# Substitutions in an antibody Fv against an Aquimarina receiver domain

The target was a response regulator receiver domain-containing protein from Aquimarina, possibly one domain of a longer chain. Its binding site took in the C-terminal helix and nearby strands and loops, a mix of hydrophobic side chains, charges and exposed backbone.

Target sequence: MSKTKETFCVIDDDLIHQFIIKKMIAGIPADFEKNVLVFSNGLEAITYLKNAISNHDELPDIILLDINMPIMNGWQFLEQYKSIFPSLNKKITIYILSSSDNPHDIARVKEFKEVSGYFIKPITENELEKLMTAI

Starting Fv: VH: QVQLQQSGPRLVRPSQTLSLTCAISGDSSSFTLFRYSWIRQSPSRGLEWLGRTAYFSSWTNDYAVSVKSRITVNPDTSRNQFTLQLNSVTPEDTALYYCARKRPRERGRFIWGQGTLVTVSS VL: QSALTQPASVSGSPGQSITISCTGTSSDIGQFVFRSWYQQHPDKAPKVLLYEVDERPSGVSSRFSGSKSGNTASLTISGLQAEDQADYHCSSFNISSNWVFGGGTKLTVL

Modelled complex:
């Protein structure tokens, strides 16, 4: 069954990075409608997910998550996400895009089965294409 | 229904270039929508992804490290086909070669061609 | 040498459950890692059984299930049937190496 809409979610406090990612997503050739959600911290994002938890079409298909953010950082977001994970009726793919190459952060990601990968910024257009379309 | 039809020689001499073509039929979708790969299979190495071409603002290629210095994958939008060129072949390149196409966000769901057994020997 | 290690062969009797492992040589650290499983009958191209570790496309029996722990993915086939006799390939995708396949596992149904 083919999808008619794909929802991408960017959680990142860097407004320039948000803009670049949105432009790259718009450039992907697709036979489906692309929707992009943007949040500047984990609290905005988790609040949205909780409000959309029963609405399959409003939940994202892919989340690009930054770690270092004000208010609620990426780790705090993932802990909150873990608590709602059993209630979701849709598989959401989570990638971390972070400027941190700290070995502790990279190792910590393995504690979250909900995360599909950890990638170091800056990301090129070709690399983002691979990340967004490989699956 | 989409079909990937492969063509090209089944015997290639060592040191020469292996060239295969994959033509897509039964699909009116834009050629640039898809990702185009070559994958080969041999008894000694099993399945081996060789490389791909994909359009994202321009055509870009990614190749497996093992063949990167010898491989080229080219799209041909006007003929709705793509090609493999593998230079300087040796008997180690003897394999069943598949072309494969994937839609973005199709999660590893390749549509495969019929396969072409290519023998490299003198 | 393949970057993904699978056992060369496994066997089981009808009705049993079997598990095929697939272990990467690199960690998930700092890279996108996506695991898929393909079934291949003789003289046919591979067909996807599972993607993103445990997702089944429509038309694939619920007898096929997947899991991942660390850098090892596992395919489990429950209620083994004669038609399950085939080669099974795991693959991964990551941003630096693209698609990589394991060496394959021949499943024999006794």
């Amino acid at each position: 069954m083919s999808k008619t809409k794909e929802t991408f979610c960017v959680i990142d406090d860097d407004l320039i990075h948000q803009f670049i990612i949105k432009k790259m997503i718009a450039g992907i050739p697709a036979d489906f409608e692309k929707n992009v959600l943007v949040f500047s911290n984990g609290l905005e994002a988790i609040t949205y997910l909780k409000n959309a938890i029963s609405n399959h079409d409003e939940l994202p298909d892919i989340i690009l998550l930054d770690i270092n953010m004000p208010i609620m950082n990426g780790w705090q977001f993932l802990e909150q996400y873990k608590s709602i994970f059993p209630s979701l009726n849709k598989k959401i793919t989570i990638y971390i895009l972070s400027s941190s190459d700290n070995p502790h952060d990279i190792a910590r990601v393995k504690e979250f089965k909900e995360v599909s990968g950890y990638f170091i910024k800056p990301i090129t257009e070709n690399e983002l294409e691979k990340l967004m379309t490989a699956i | 229904q989409v079909q990937l039809q492969q063509s090209g020689p089944r015997l290639v001499r060592p040191s020469q270039t292996l060239s295969l073509t994959c033509a897509i039929s039964g699909d009116s979708s834009s050629f640039t929508l898809f990702r185009y790969s070559w994958i080969r299979q041999s008894p000694s190495r099993g399945l081996e992804w060789l490389g791909r071409t994909a359009y994202f603002s321009s055509w870009t290629n990614d190749y497996a490290v093992s063949v990167k210095s010898r491989i080229t994958v080219n799209p041909d939008t006007s003929r709705n086909q793509f090609t493999l060129q593998l230079n300087s072949v040796t008997p180690e390149d003897t394999a069943l070669y598949y072309c494969a196409r994937k839609r973005p966000r199709e999660r590893g769901r390749f549509i495969w061609g019929q396969g072409t057994l290519v023998t490299v020997s003198s | 040498q393949s970057a993904l290690t699978q056992p060369a062969s496994v066997s089981g009797s009808p009705g049993q459950s079997i598990t095929i492992s697939c272990t990467g040589t690199s960690s998930d650290i700092g890279q996108f890692v996506f695991r898929s499983w393909y079934q291949q009958h003789p003289d046919k191209a591979p067909k996807v059984l599972l993607y993103e570790v445990d997702e089944r496309p429509s038309g694939v029996s619920s007898r096929f299930s997947g899991s991942k722990s660390g850098n090892t993915a596992s395919l489990t086939i429950s209620g083994l049937q004669a038609e399950d006799q085939a080669d099974y390939h795991c693959s991964s995708f990551n941003i630096s190496s693209n698609w990589v396949f394991g060496g394959g596992t021949k499943l024999t149904v006794l």

All complexes described here were modeled, and the binding outcomes were predicted from them rather than measured. Binder residues carry H: for the heavy chain or L: for the light chain, while target residues have no prefix. Numbering is sequential along each chain and follows no antibody scheme. Each step made one substitution in the best design so far and was compared with that design.

## Step 1: H:p.Lys102Gly

H:p.Lys102Gly, in CDR-H3, gave a far poorer predicted binder. The lysine had hydrogen-bonded to the backbone of Thr133 and packed against Ala134. Glycine has no side chain for either job and also loosens a loop, which may explain why the variant could not be placed reliably on the target.

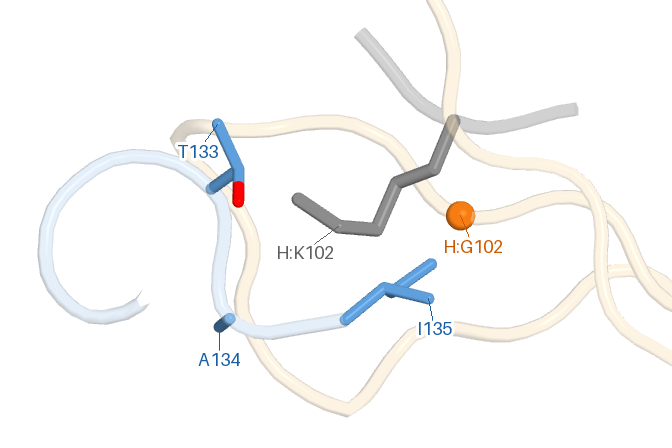
H:p.Lys102Gly beside Thr133, Ala134 and Ile135, with the old side chain in gray, the new residue in orange and target residues in blue. Only one of the repeated predictions is pictured each time, with dashes for its possible hydrogen bonds; the discussion ignores those that don't recur across predictions.

## Step 2: L:p.Asn98Glu

With L:p.Asn98Glu, in CDR-L3, computed binding went down sharply. The asparagine had only grazed Lys130. Glutamate could in principle pair with that lysine, but no dependable binding geometry emerged, so a nearby opposite charge was not enough.

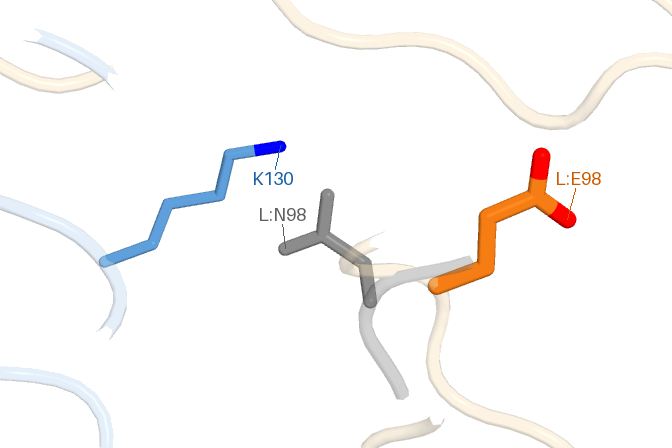
L:p.Asn98Glu near Lys130, with the variant overlaid on the earlier design's pose.

## Step 3: L:p.Asn98Phe

L:p.Asn98Phe was computed to be highly unfavorable. An aromatic ring replaced the small amide near Lys130, and the modeled complex became uncertain. The loss of so faint a contact did not explain so large an effect.

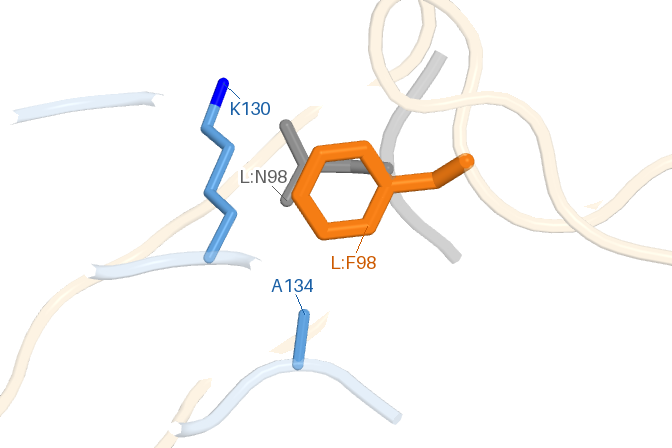
L:p.Asn98Phe with Lys130 and Ala134.

## Step 4: L:p.Val33Asn

L:p.Val33Asn, in CDR-L1, was expected to enhance affinity and was carried forward. Valine had engaged Ser116 through a hydrogen bond between backbones. Asparagine kept that bond, packed against Ser116 and used its amide to bond to the backbone of Val115. A side chain able to engage this stretch probably helped.

The binder also shifted. L:Gln31 gained packing with Phe119 and the L:Gly70 backbone bonded to Glu111, while heavy-chain packing against Ile28, Asp31 and Thr133 was partly given up.

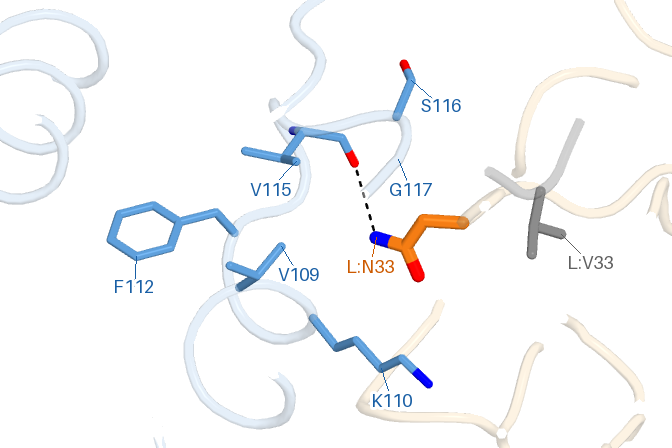
L:p.Val33Asn among Lys110, Phe112, Val115 and Ser116.

## Step 5: H:p.Pro104Ser

H:p.Pro104Ser, in CDR-H3, left computed binding about the same and was not kept. Proline had only brushed Thr133, and serine made no lasting contact. Neither that touch nor the rigid ring seemed essential.

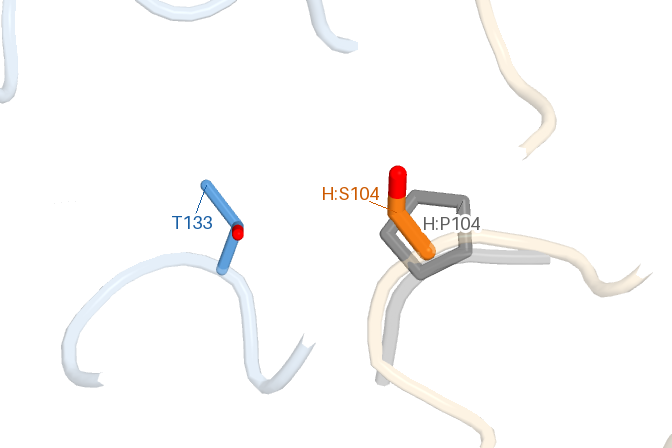
H:p.Pro104Ser near Thr133, with the old binder overlaid on the new pose.

## Step 6: L:p.Phe32Asn

The CDR-L1 substitution L:p.Phe32Asn made the Fv less likely to bind, by the model. Phenylalanine had rested against Tyr95, Phe119 and Leu131, whereas asparagine merely skimmed Ser116 and Gly117. The binder moved, gaining H:Leu33 packing along Pro29 to Asp31 but losing the bond from L:Asn33 to Val115. A small polar group was probably a poor cover for the hydrophobic patch.

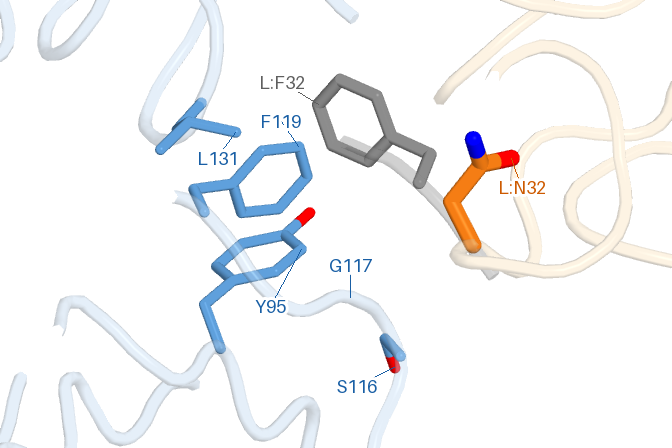
L:p.Phe32Asn with Tyr95, Ser116, Gly117, Phe119 and Leu131.

## Step 7: L:p.Asn33Trp

L:p.Asn33Trp was computed to be roughly neutral, so asparagine stayed. Tryptophan preserved the backbone bond with Ser116 and traded the Val115 hydrogen bond for broad packing over Val109, Lys110 and Val115 to Tyr118. L:Asp28 gained a salt bridge to Lys110, while L:Gln31 lost its backbone pairing with Tyr118. The gains and losses apparently balanced.

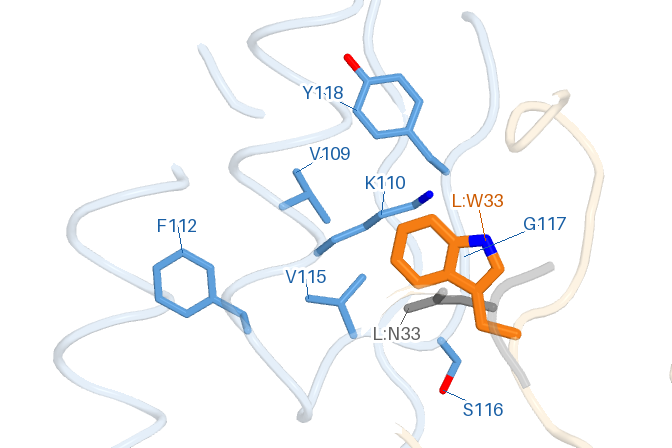
L:p.Asn33Trp beside Val109, Lys110 and Val115 to Tyr118.

## Step 8: L:p.Asn98Met

L:p.Asn98Met produced a much poorer predicted binder. Asparagine's light touch on Lys130 gave way to a complex with no reliable arrangement. Acidic, aromatic and flexible nonpolar replacements had now fared alike. All were larger than asparagine, so limited room or a role in shaping CDR-L3 was plausible, though the contacts established neither.

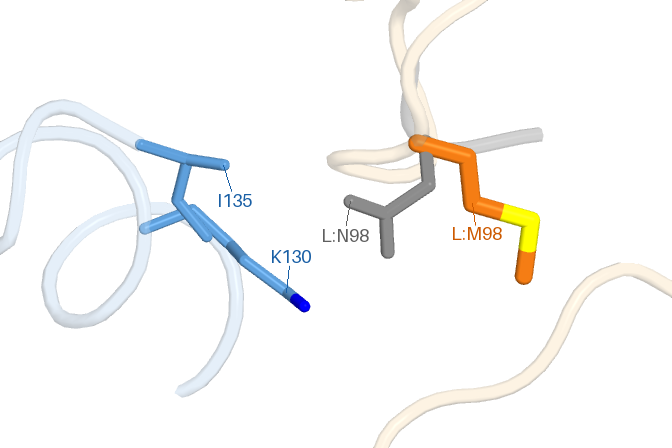
L:p.Asn98Met near Lys130 and Ile135, with the variant overlaid on the earlier design's pose.

## Step 9: L:p.Phe32Tyr

L:p.Phe32Tyr was expected to reduce affinity. Tyrosine still met Tyr95 but lay against Ile135 instead of Phe119 and Leu131. As the binder shifted, it gained some heavy-chain packing but lost the L:Gln31 backbone bond with Tyr118 and the L:Glu52 salt bridge to Lys91. The added hydroxyl may have been too bulky or polar for the spot phenylalanine occupied.

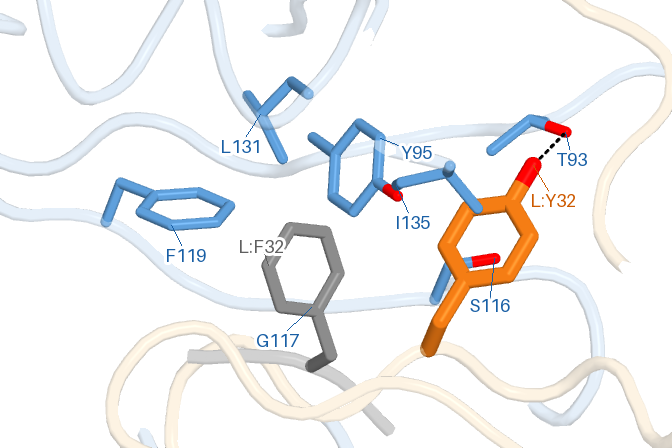
L:p.Phe32Tyr with Tyr95, Phe119, Leu131 and Ile135.

## Step 10: H:p.Phe56Leu

Computed binding went up greatly with H:p.Phe56Leu, in CDR-H2, and this variant became the best design so far. Phenylalanine had packed against Thr133 alone, while leucine also reached Pro29 and Ala30. The smaller, branched side chain probably fitted better between that loop and the C-terminal helix. Elsewhere, packing on Phe119 passed from L:Gln31 to L:Ile95, and the L:Gly70 bond to Glu111 disappeared.

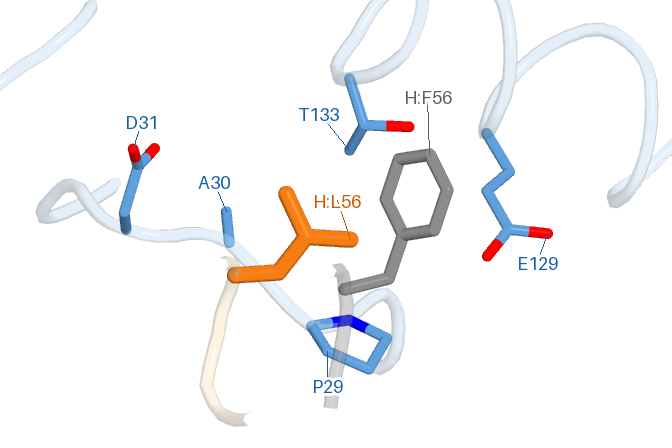
H:p.Phe56Leu with Pro29, Ala30, Asp31, Glu129 and Thr133.

## Step 11: L:p.Ile95Asn

By the model, L:p.Ile95Asn in CDR-L3 made binding far less likely. Isoleucine had lain against Phe119, Glu127 and Lys130, with its backbone hydrogen-bonded to the lysine. Asparagine scarcely reached Lys130, and the repositioned binder lost the salt bridge from H:Asp62 to that residue. The aromatic ring and the carbon stems of the charged residues seemed to need a nonpolar partner.

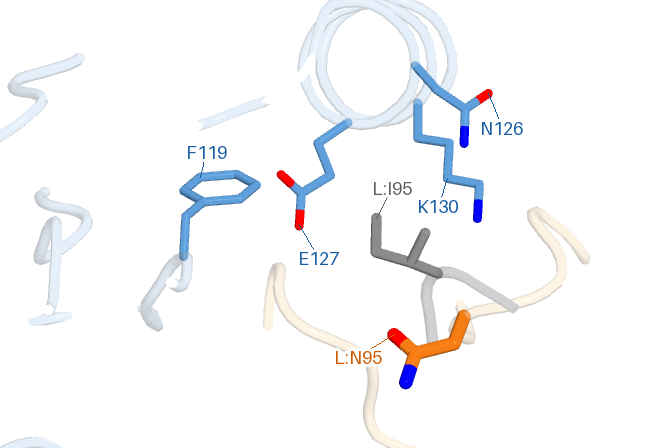
L:p.Ile95Asn with Phe119, Asn126, Glu127 and Lys130.

## Step 12: L:p.Phe93Glu

L:p.Phe93Glu, also in CDR-L3, was computed to be strongly unfavorable. The ring had packed against Lys130 and Ile135, but glutamate held no stable contact, even with the lysine. L:Phe34 also lost its packing on Ile135. Introducing a charge likely disrupted the hydrophobic surroundings of the target's last residue.

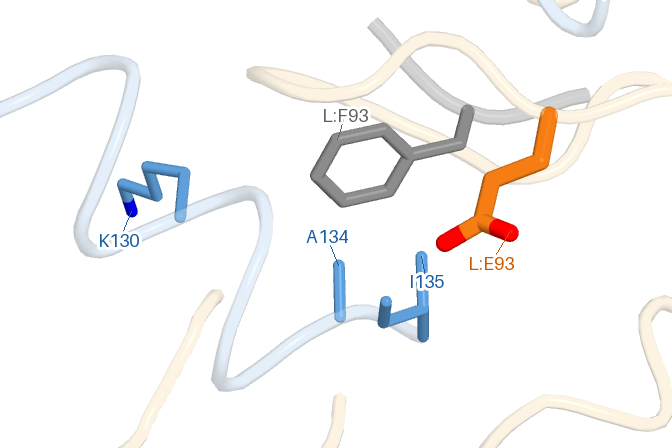
L:p.Phe93Glu beside Lys130, Ala134 and Ile135.

## Step 13: L:p.Arg35Val

L:p.Arg35Val, in CDR-L1, gave a better predicted binder and was retained. Neither residue made steady contact with the target, so the effect was presumably indirect, perhaps through packing within the Fv. In the other chain, H:Leu56 gained a backbone-to-backbone bond with Asp31 and H:Ser57 settled against Pro29, while H:Arg35 lost a salt bridge to Asp31.

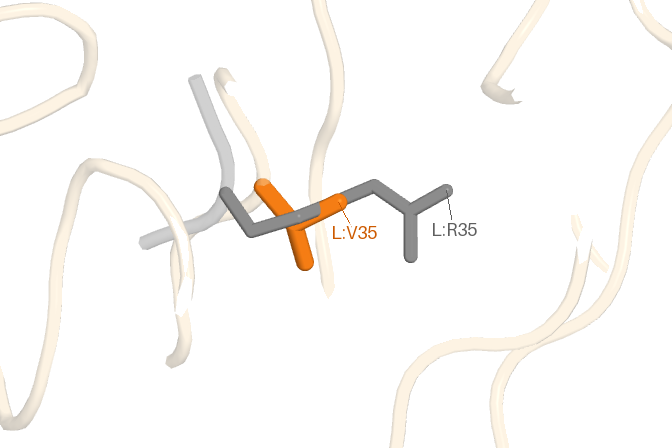
L:p.Arg35Val, with no target residue near enough to be drawn.

## Step 14: L:p.Gln31Gly

A large reduction in affinity was expected from L:p.Gln31Gly, in CDR-L1. Glutamine had packed against Tyr118 and bonded to its backbone through both main chain and side chain. Glycine made only glancing contact with Ser116 to Tyr118, and a new salt bridge from L:Glu55 to Lys91 did not compensate. Its flexibility may explain why even the main-chain bond was lost.

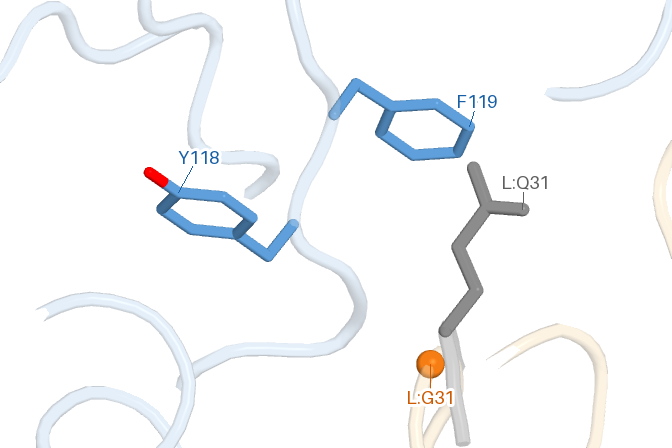
L:p.Gln31Gly with Tyr118 and Phe119.

## Step 15: H:p.Arg105Phe

Computed binding went down with H:p.Arg105Phe, in CDR-H3. Arginine had formed a salt bridge with Glu6 and packed against Ile62. Phenylalanine kept the backbone bond with Ile135 and lay against Glu6 and Met132, but that packing apparently could not replace the charge pair.

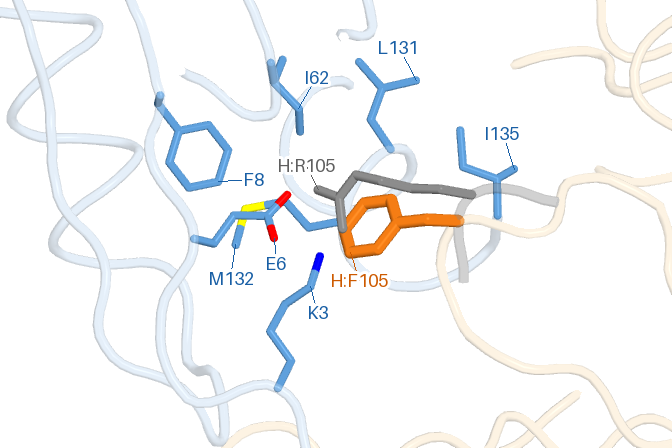
H:p.Arg105Phe among Glu6, Phe8, Ile62, Met132 and Ile135.

## Step 16: H:p.Thr60His

H:p.Thr60His, in CDR-H2, yielded a comparable predicted binder and was not adopted. A marginal contact with Thr133 became marginal contacts with Pro29 and Glu129, and H:Arg52 gained packing on Ala134. The position seemed peripheral.

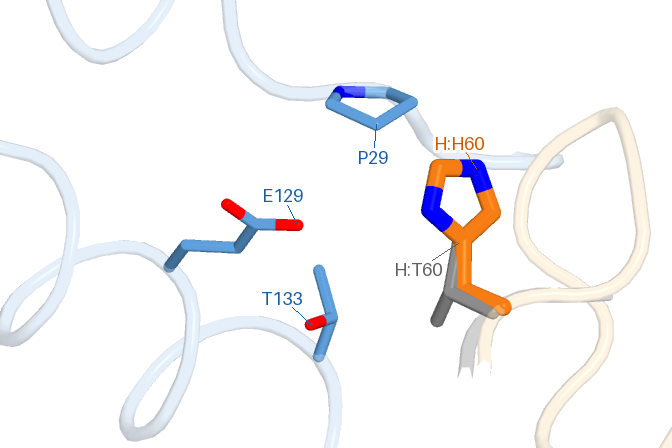
H:p.Thr60His near Pro29, Glu129 and Thr133.

## Step 17: H:p.Tyr55Lys

Expected affinity was essentially unchanged by H:p.Tyr55Lys, in CDR-H2, so tyrosine remained. Its hydrogen bond to Asp31 became a salt bridge, while H:Arg105 lost its packing on Ile62. Charged groups are costly to strip of water, which may be why the ion pair offered no net advantage.

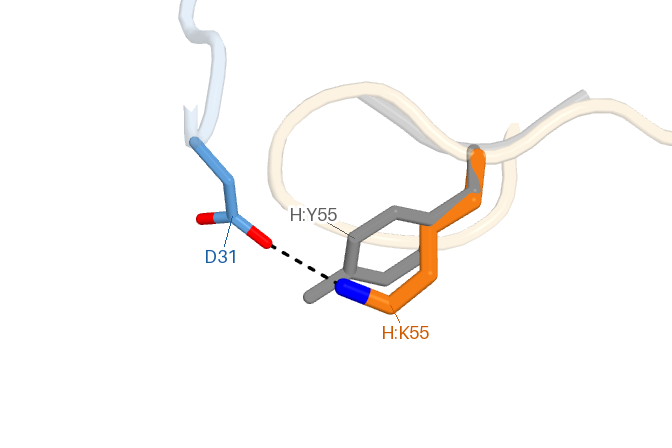
H:p.Tyr55Lys beside Asp31.

## The final design

The overall best design combined L:p.Val33Asn, H:p.Phe56Leu and L:p.Arg35Val. It was a far better predicted binder than the start, and its interface was modeled with confidence.

Final Fv: VH: QVQLQQSGPRLVRPSQTLSLTCAISGDSSSFTLFRYSWIRQSPSRGLEWLGRTAYLSSWTNDYAVSVKSRITVNPDTSRNQFTLQLNSVTPEDTALYYCARKRPRERGRFIWGQGTLVTVSS VL: QSALTQPASVSGSPGQSITISCTGTSSDIGQFNFVSWYQQHPDKAPKVLLYEVDERPSGVSSRFSGSKSGNTASLTISGLQAEDQADYHCSSFNISSNWVFGGGTKLTVL

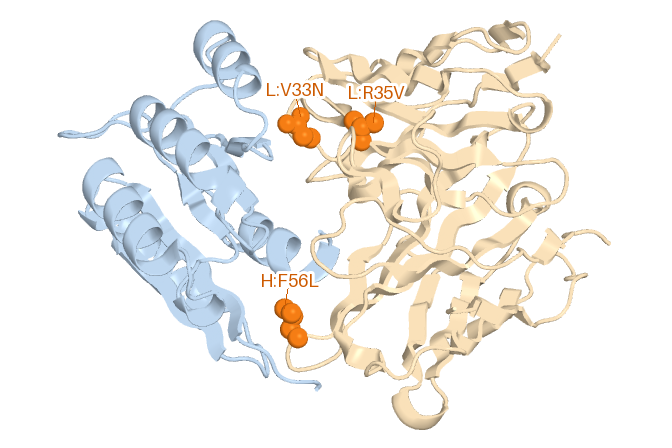
The whole final complex, with the target in pale blue, the binder in pale orange and side chains that differ from the start as orange spheres.

## What the target wanted from a binder

Along Val115 to Tyr118, the predictions favored a CDR-L1 that engaged with both backbone and side chains: glutamine at L:31, and asparagine or tryptophan rather than valine at L:33. They also favored nonpolar packing by L:Phe32 against Tyr95 and Phe119, L:Phe93 against Ile135, and L:Ile95 against Lys130.

In the heavy chain, the model preferred leucine to phenylalanine at H:56, between Ala30 and Thr133, and arginine at H:105, opposite Glu6. Lysine at H:102, asparagine at L:98 and valine at L:35 were also favored, although none was among the final design's firm contacts. H:55, H:60 and H:104 each tolerated the one alternative tried.

The predictions argued against glycine at L:31 or H:102, larger residues at L:98, and added polarity at L:32, L:93 or L:95, where even the hydroxyl of a tyrosine at L:32 lowered computed binding.